# Nanobody contacts on a RelE/ParE family toxin

The target is a RelE/ParE family toxin from a type II toxin-antitoxin system in an unclassified Nitrosomonas. The site consists mostly of loops, with contributions from strands and a helix, and it mixes aromatic and aliphatic side chains with charged ones.

Target sequence: MKIRILANGKFKVSAIADEDGECPVYNDLKGNLSSQYERYGNNLLDKIDRISDGGFDSFSSKLVHEICKKPKLYEFIQGKLRLIFFHGKGEMIAVCTEIIIKKTQKADPSAVRRAKDAYKAYWLSVDNGSLNVIEEV

The binder is a 119-residue nanobody (VHH) that starts as: EVQLVESGGGLVQPGGSLRLSCAASGFIFKMYDMSWVRQAPGKGLEWVSYISSDGDTTNYADSVKGRFTISRDNSKNTLYLQMNSLRAEDTASYYCARRSLTSSAFDVWGQGTLVTVSS

Predicted starting complex, target first:
């Protein structure tokens, strides 16, 4: 499995990359969101930097929800955007799987299923030493 | 401001019970695994109990297993330790500790509450 570093302060924040090294979360934050969501994406990028600098201590509990108990999966809320993540190994405070544009209050079961698969793949890669970390700027 | 504040300590007879509370503020309590750690007078720190962020997993030191129960209420941002069948060797300052999200280390501590078990 490949992951891309999004922020590298006191803690690391990364996102899942495909076999070609393409990172949907990174692409969304860098402009793949439609213009109506661009401000939410910019604010989310700033908050990812804050998470990397100080973890979750400066945020309201309303911004973080647990979306699955086993494995522990979370969403970070920024307006209409939901950043799906789990805690990684060591200094990797968050491994992000995707950004969801939430148009209803209902959780997206497909996003949860994809995040569960990513969680399994991440820890398998950590355990067998095959995790590929892309630290490119 | 990140804070943990313990309460509920005091003087109790052997065989008695106490319930400790730890009030959390300034952080997202429901995201963190929590522990109780104690320090007997003139001794080092001894880990007592652990509870996962959702409350589903608990662990205890052998010295307290079967007598102490850790719990949490995430809606009240509060950690608890129910202590039953207290013994003189349970006399200590009891600390509430927050586990780091990235390691097994503790990154926030309370100031402690004193429990004295004496005949």
């Amino acid at each position: 499995m490949k992951i891309r570093i999004l922020a590298n302060g006191k803690f690391k924040v990364s996102a899942i990359a495909d076999e070609d090294g393409e990172c949907p979360v990174y692409n969304d934050l860098k402009g793949n969101l439609s213009s109506q969501y661009e401000r939410y994406g910019n604010n989310l990028l700033d908050k990812i930097d804050r998470i990397s600098d100080g973890g979750f201590d400066s945020f309201s509990s309303k911004l973080v929800h647990e979306i699955c108990k086993k494995p522990k999966l979370y969403e970070f809320i920024q307006g209409k955007l939901r950043l799906i993540f789990f805690h990684g190994k060591g200094e990797m405070i968050a491994v992000c799987t995707e950004i969801i544009i939430k148009k209803t209050q209902k959780a997206d079961p497909s996003a949860v299923r994809r995040a569960k698969d990513a969680y399994k793949a991440y820890w398998l890669s950590v355990d067998n030493g095959s995790l590929n970390v892309i630290e490119e700027v | 401001e990140v804070q943990l504040v313990e309460s509920g300590g005091g003087l109790v007879q052997p065989g008695g019970s106490l319930r400790l509370s730890c009030a959390a503020s300034g952080f997202i309590f429901k995201m963190y695994d929590m522990s109780w750690v104690r320090q007997a007078p003139g001794k080092g720190l001894e880990w007592v109990s652990y509870i996962s962020s959702d409350g589903d997993t608990t662990n205890y030191a052998d010295s307290v297993k079967g007598r102490f129960t850790i719990s949490r209420d995430n809606s009240k941002n509060t950690l608890y330790l129910q202590m039953n069948s207290l013994r003189a060797e349970d006399t200590a300052s009891y600390y509430c500790a927050r586990r780091s999200l990235t390691s097994s280390a503790f990154d926030v501590w309370g100031q402690g509450t004193l429990v004295t078990v004496s005949s």

Residues are numbered sequentially along each chain, not by an antibody scheme. All structures and outcomes here are computed predictions about the interface, not measurements. Each design is made from the running best and compared with it.

## The starting contacts of the three CDRs

The first design makes I28L in CDR1, and the modelled interaction gets much weaker. The original I28 rests against target F59, S60, S61 and V64, while the leucine variant cannot be placed reliably on the toxin. The two side chains are isomers, so this surface may depend on the shape that isoleucine's branch near the backbone provides.

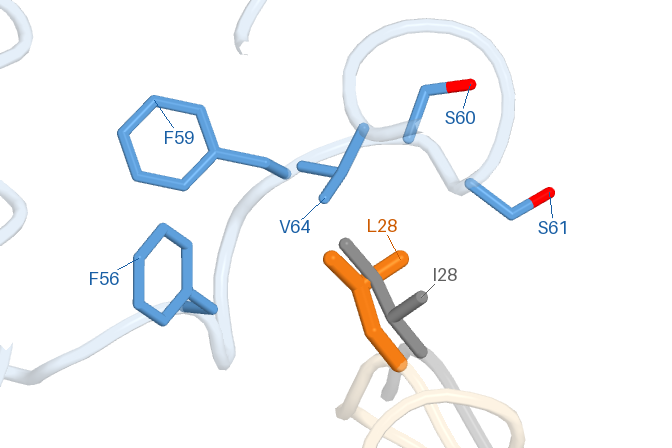
I28L beside target F56, F59, S60, S61 and V64, with the old side chain gray, the new one orange and target residues blue. Throughout, dashed lines are the polar contacts of just the one model drawn; the description keeps to bonds found in a majority of the models.

With D33S, also in CDR1, the modelled interaction gets weaker. Binder D33 forms a salt bridge with target K72, and the serine variant has no dependable binding geometry. Serine can hydrogen bond but carries no charge, so losing the ion pair is the likely cost.

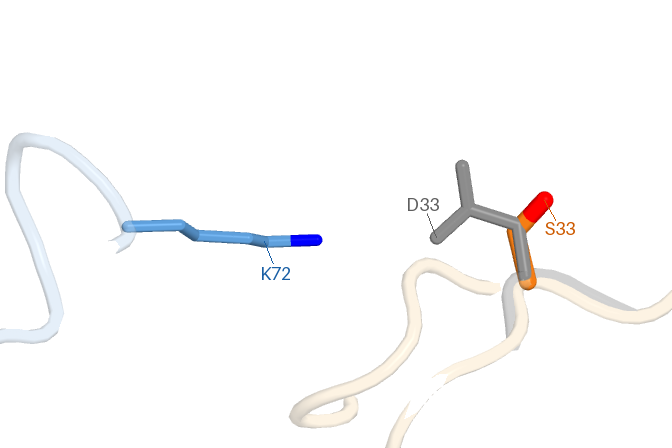
D33S laid onto the earlier design's pose, with target K72.

Combining CDR1 and CDR3 mutations in M31L/L101F makes the modelled interaction far weaker. Beforehand, M31 lies against target F56 and V64, and L101 against target F56, H87 and I93. Afterwards the placement is uncertain. Both replacements remain hydrophobic, which suggests a problem of shape, though either could be responsible.

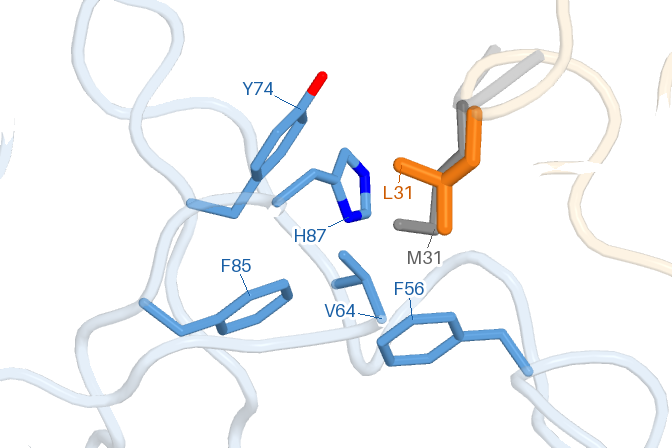
M31L with target F56, V64, Y74, F85 and H87.

D54I in CDR2 weakens the modelled interaction sharply. Binder D54 sits close to target E66, another acid, so removing its charge might look helpful. Yet the isoleucine variant finds no convincing position, and the starting contacts do not explain why. A branched hydrocarbon may simply suit these charged surroundings poorly.

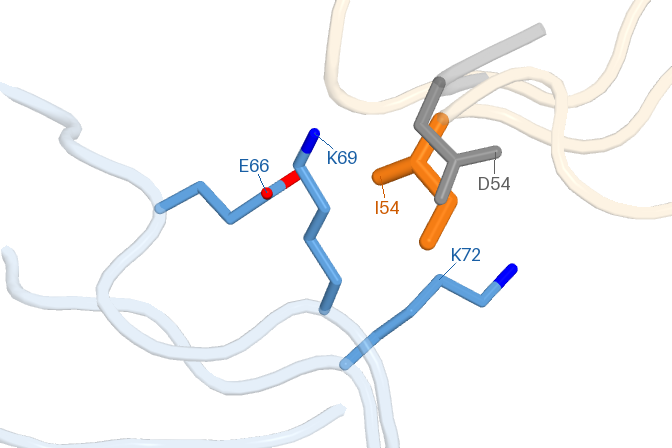
D54I with target E66, K69 and K72.

For F27W/L101Y, the modelled interaction is much weaker. F27 in CDR1 only grazes target D57, whereas L101 is seated against target F56, H87 and I93. Both side chains grow, and the resulting complex is too uncertain to read. Crowding is plausible, but it cannot be assigned to one position.

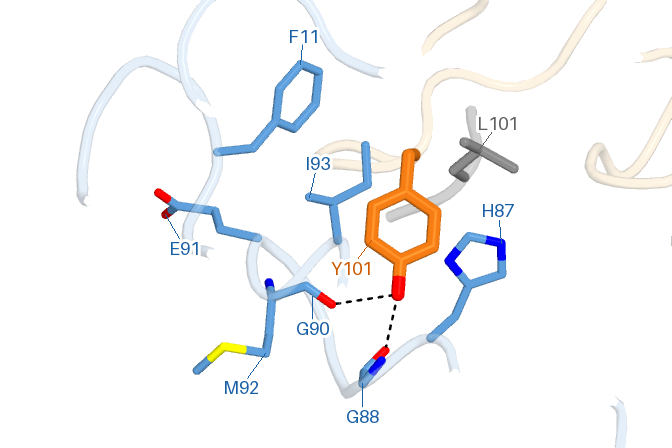
L101Y with target F11, H87, G88, G90, E91, M92 and I93.

For S52N/L101I, the modelled interaction is stronger, and this design replaces the start as the running best. In CDR2, S52 brushes target K72, while N52 has no consistent partner on the toxin. In CDR3, I101 keeps target F56 and H87 but gives up I93. Isoleucine might fit the rings better, or asparagine might help shape its loop. The contacts show no obvious gain, and neither mutation can take the credit alone.

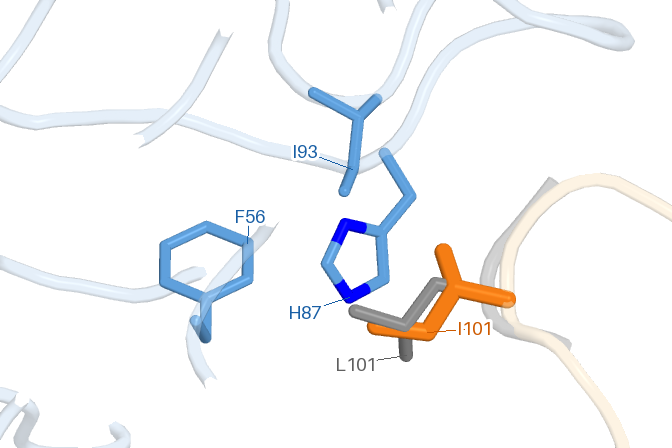
L101I with target F56, H87 and I93.

## CDR2 at the lysine loop, with its CDR1 and CDR3 neighbors

S53K/D56Y changes CDR2 in two places and leaves the modelled interaction far weaker. In the running best, S53 lightly touches target K72 and Y74, and binder D56 makes a salt bridge with target K70. The variant has no trustworthy pose. Adding a positive charge while removing a negative one probably works against a target loop that carries K69, K70 and K72.

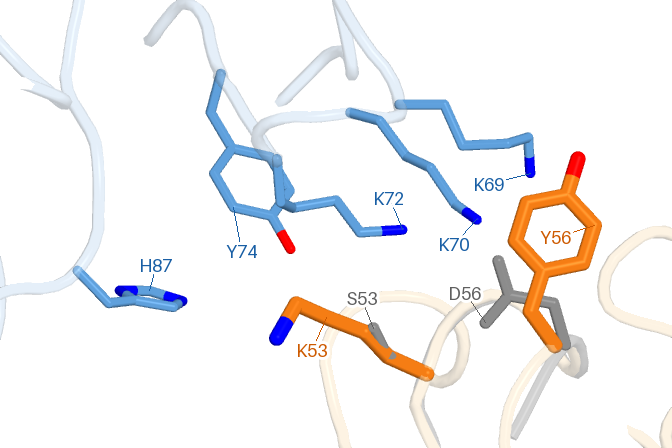
S53K/D56Y laid onto the earlier design's pose, with target K69, K70, K72, Y74 and H87.

After I101T in CDR3, the modelled interaction gets much weaker. I101 leans on the rings of target F56 and H87, and with threonine the binder's position becomes unclear. Threonine keeps the branch near the backbone but is smaller and bears a hydroxyl, so branching alone seems insufficient without enough nonpolar surface.

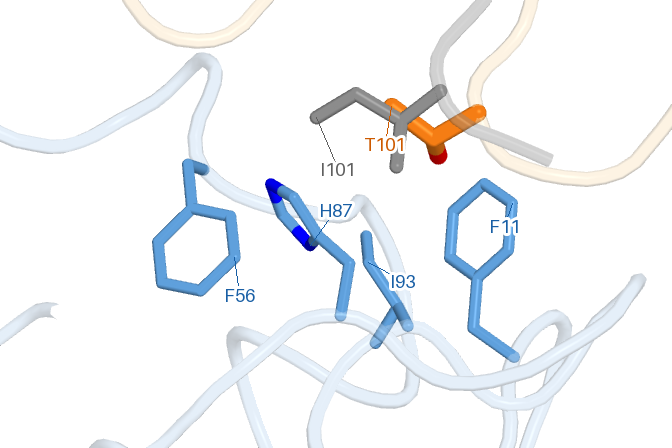
I101T with target F11, F56, H87 and I93.

D54Y greatly weakens the modelled interaction. In the running best, D54 lies against target K69 and forms a salt bridge with K72, a role it does not show in the starting design. The tyrosine variant cannot be positioned with confidence. A large neutral ring is presumably a poor substitute for a compact acid between lysines.

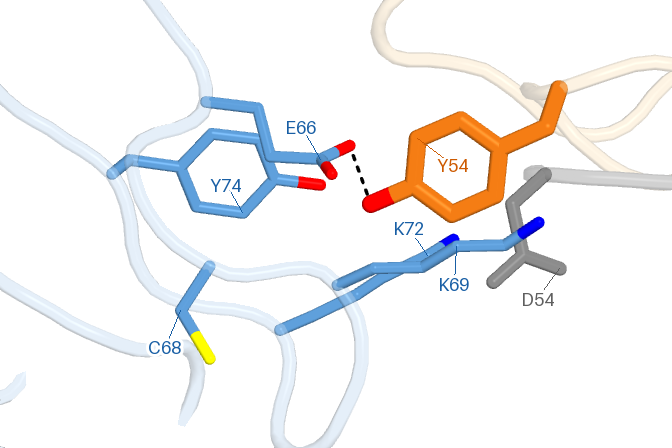
D54Y with target E66, C68, K69, K72 and Y74.

The CDR1 pair F27N/I28T gives a much weaker modelled interaction. F27 has only glancing contact with target D57, while I28 covers target S61 and V64. No reliable arrangement emerges once both are polar. Lost packing at position 28 would agree with the I28L result, although position 27 may also contribute.

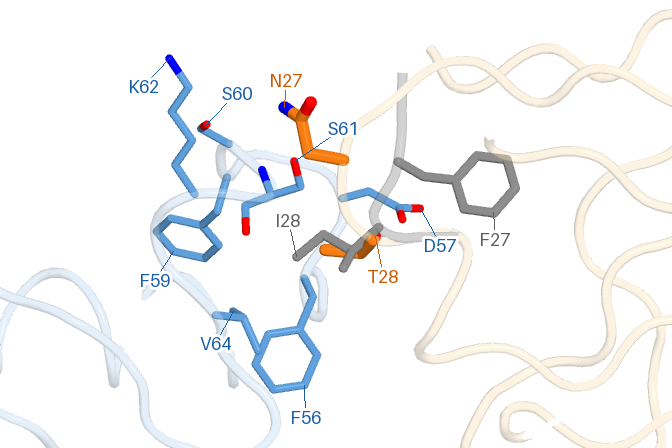
F27N/I28T laid onto the earlier design's pose, with target F56, D57, F59, S60, S61, K62 and V64.

With R98Y at the base of CDR3, the modelled interaction becomes far weaker. R98 forms a salt bridge with target D57, and the tyrosine variant lacks a well-defined binding mode. Tyrosine offers bulk and a hydroxyl but no positive charge, so it probably cannot reproduce the way arginine engages this carboxylate.

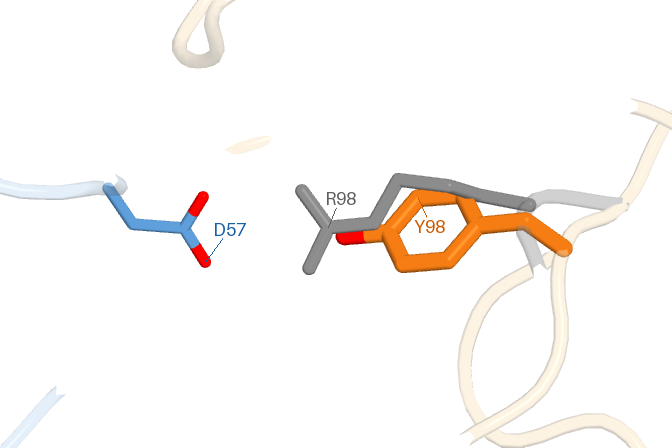
R98Y laid onto the earlier design's pose, with target D57.

D54Q/D56N turns two CDR2 acids into amides, and the modelled interaction weakens greatly. Binder D54 and D56 pair with target K72 and K70, respectively, whereas the variant's contacts are unresolved. Amides remain polar, so the result suggests that charge matters here, without showing how much each position contributes.

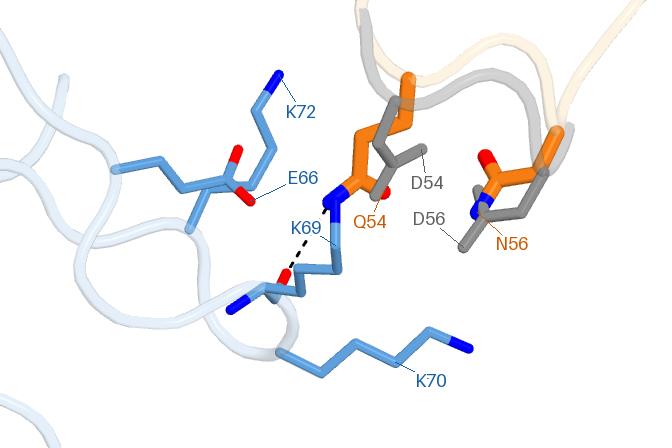
D54Q/D56N with target E66, K69, K70 and K72.

R98K makes the modelled interaction much weaker. Lysine could in principle preserve the salt bridge to target D57, but the prediction does not settle on a credible complex. Together with R98Y, this points to a need for arginine itself, perhaps for its reach and its flat guanidinium group, which can donate several hydrogen bonds.

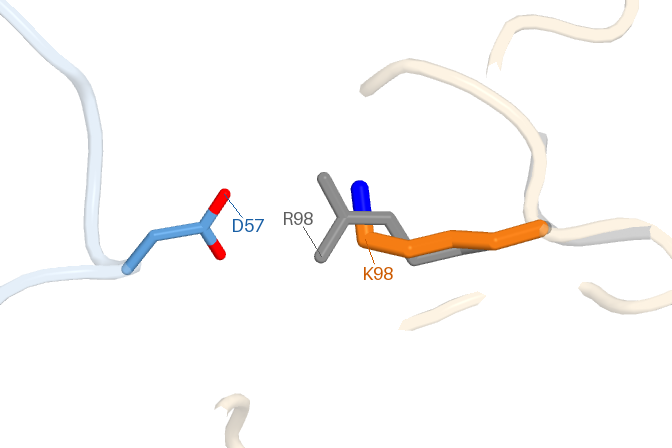
R98K laid onto the earlier design's pose, with target D57.

Under S53D in CDR2, the modelled interaction is far weaker. S53 just reaches target K72 and Y74, and an acid might seem a natural partner for the lysine. The variant nevertheless has no secure placement. Such light contacts explain little, though aspartate may be too large here or may repel the binder's own nearby acids.

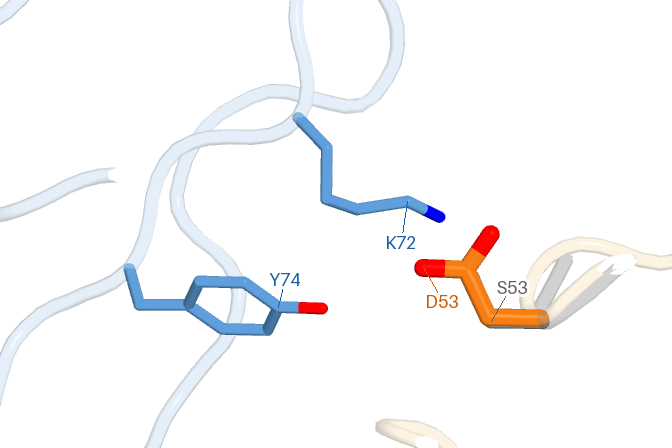
S53D laid onto the earlier design's pose, with target K72 and Y74.

D54E lengthens the side chain by one methylene, and the modelled interaction gets weaker. E54 retains the salt bridge to target K72 and also packs against that lysine, but it loses the K69 contact and sits near the like charge of target E66. Keeping the charge may be why this costs less than isoleucine or tyrosine, while the shorter aspartate appears to position it better.

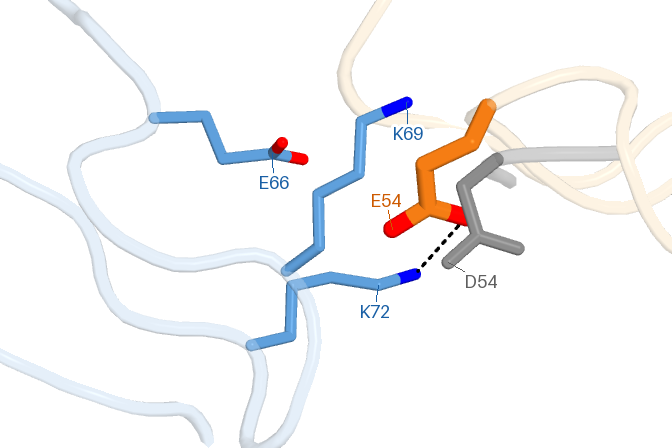
D54E with target E66, K69 and K72.

## CDR1 along target D57, V64 and Y74

M31V in CDR1 leaves the modelled interaction far weaker. In the running best, M31 nestles among target F56, V64, Y74 and F85, and with valine the binder has no clear place on the toxin. Methionine is long and flexible, so a short, branched side chain probably cannot reach as far into this largely aromatic cluster.

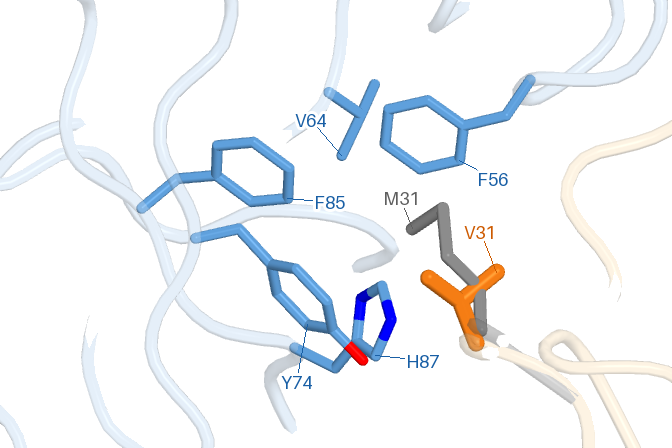
M31V with target F56, V64, Y74, F85 and H87.

With F27L in CDR1, the modelled interaction gets stronger, and the mutation joins S52N/L101I in the running best. Leucine skims target D57 just as phenylalanine does, so the contacts do not account for the gain. A smaller hydrophobic residue might let CDR1 settle more favorably.

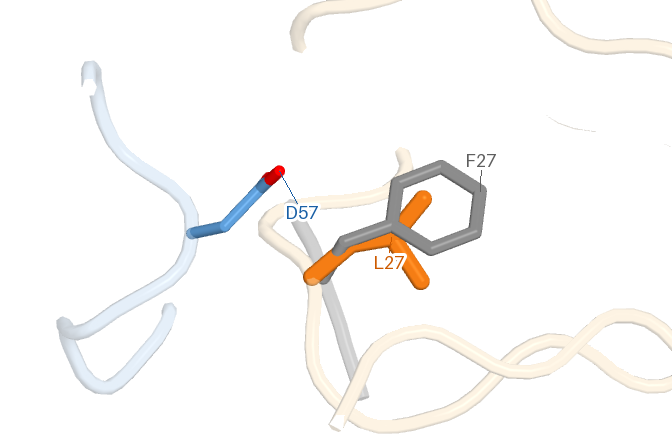
F27L with target D57.

K30F, in the same loop, strengthens the modelled interaction and is carried into the running best. K30 hydrogen bonds to the backbone of target V64, whereas F30 lays its ring against target V64 and Y74. Meanwhile, binder M31 loses its own contact with V64. Covering this nonpolar patch appears to be worth more than the hydrogen bond and the methionine contact it replaces.

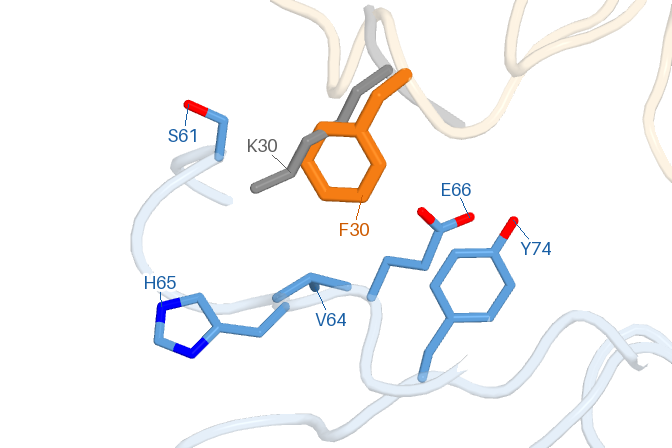
K30F with target S61, V64, H65, E66 and Y74.

## The interface as a whole

The best design overall carries F27L/K30F/S52N/L101I. Its modelled interaction is far stronger than that of the starting nanobody, and its interface is predicted with moderate confidence.

Final sequence: EVQLVESGGGLVQPGGSLRLSCAASGLIFFMYDMSWVRQAPGKGLEWVSYINSDGDTTNYADSVKGRFTISRDNSKNTLYLQMNSLRAEDTASYYCARRSITSSAFDVWGQGTLVTVSS

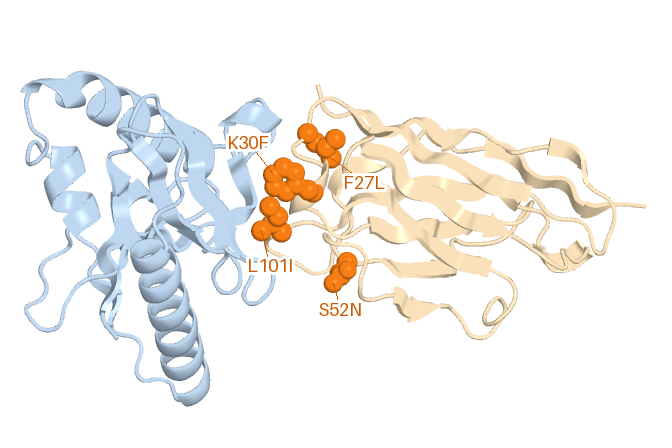
The whole final complex, with the target pale blue, the binder pale orange and the side chains that differ from the start as orange spheres.

Against this toxin, the predictions favor closely fitted hydrophobic side chains from CDR1 and CDR3. Binder I28 covers target S61 and V64, an aromatic F30 meets target V64 and Y74, and a flexible M31 reaches target F56, Y74 and F85. Binder I101 rests on target F56 and H87. Next to it, T102 contacts target F11, G90, E91 and I93, although no design tests that position.

They also favor complementary charges of a particular shape. Binder R98 pairs with target D57, which is further engaged by the binder's untested Y32 and V2. In CDR2, D54 and D56 pair with target K72 and K70, and a small, neutral S53 hydrogen bonds to target K72. Aspartate remains the preferred residue among those tried at position 54, even with target E66 nearby.

The changes to avoid, as far as these predictions go, are stripping charge from the acids facing the lysine loop, adding a charge at binder position 53, shortening M31 and making position 101 polar. Even the conservative swaps I28L and R98K greatly weaken the modelled interaction, so this site appears to need a matching shape as well as matching chemistry.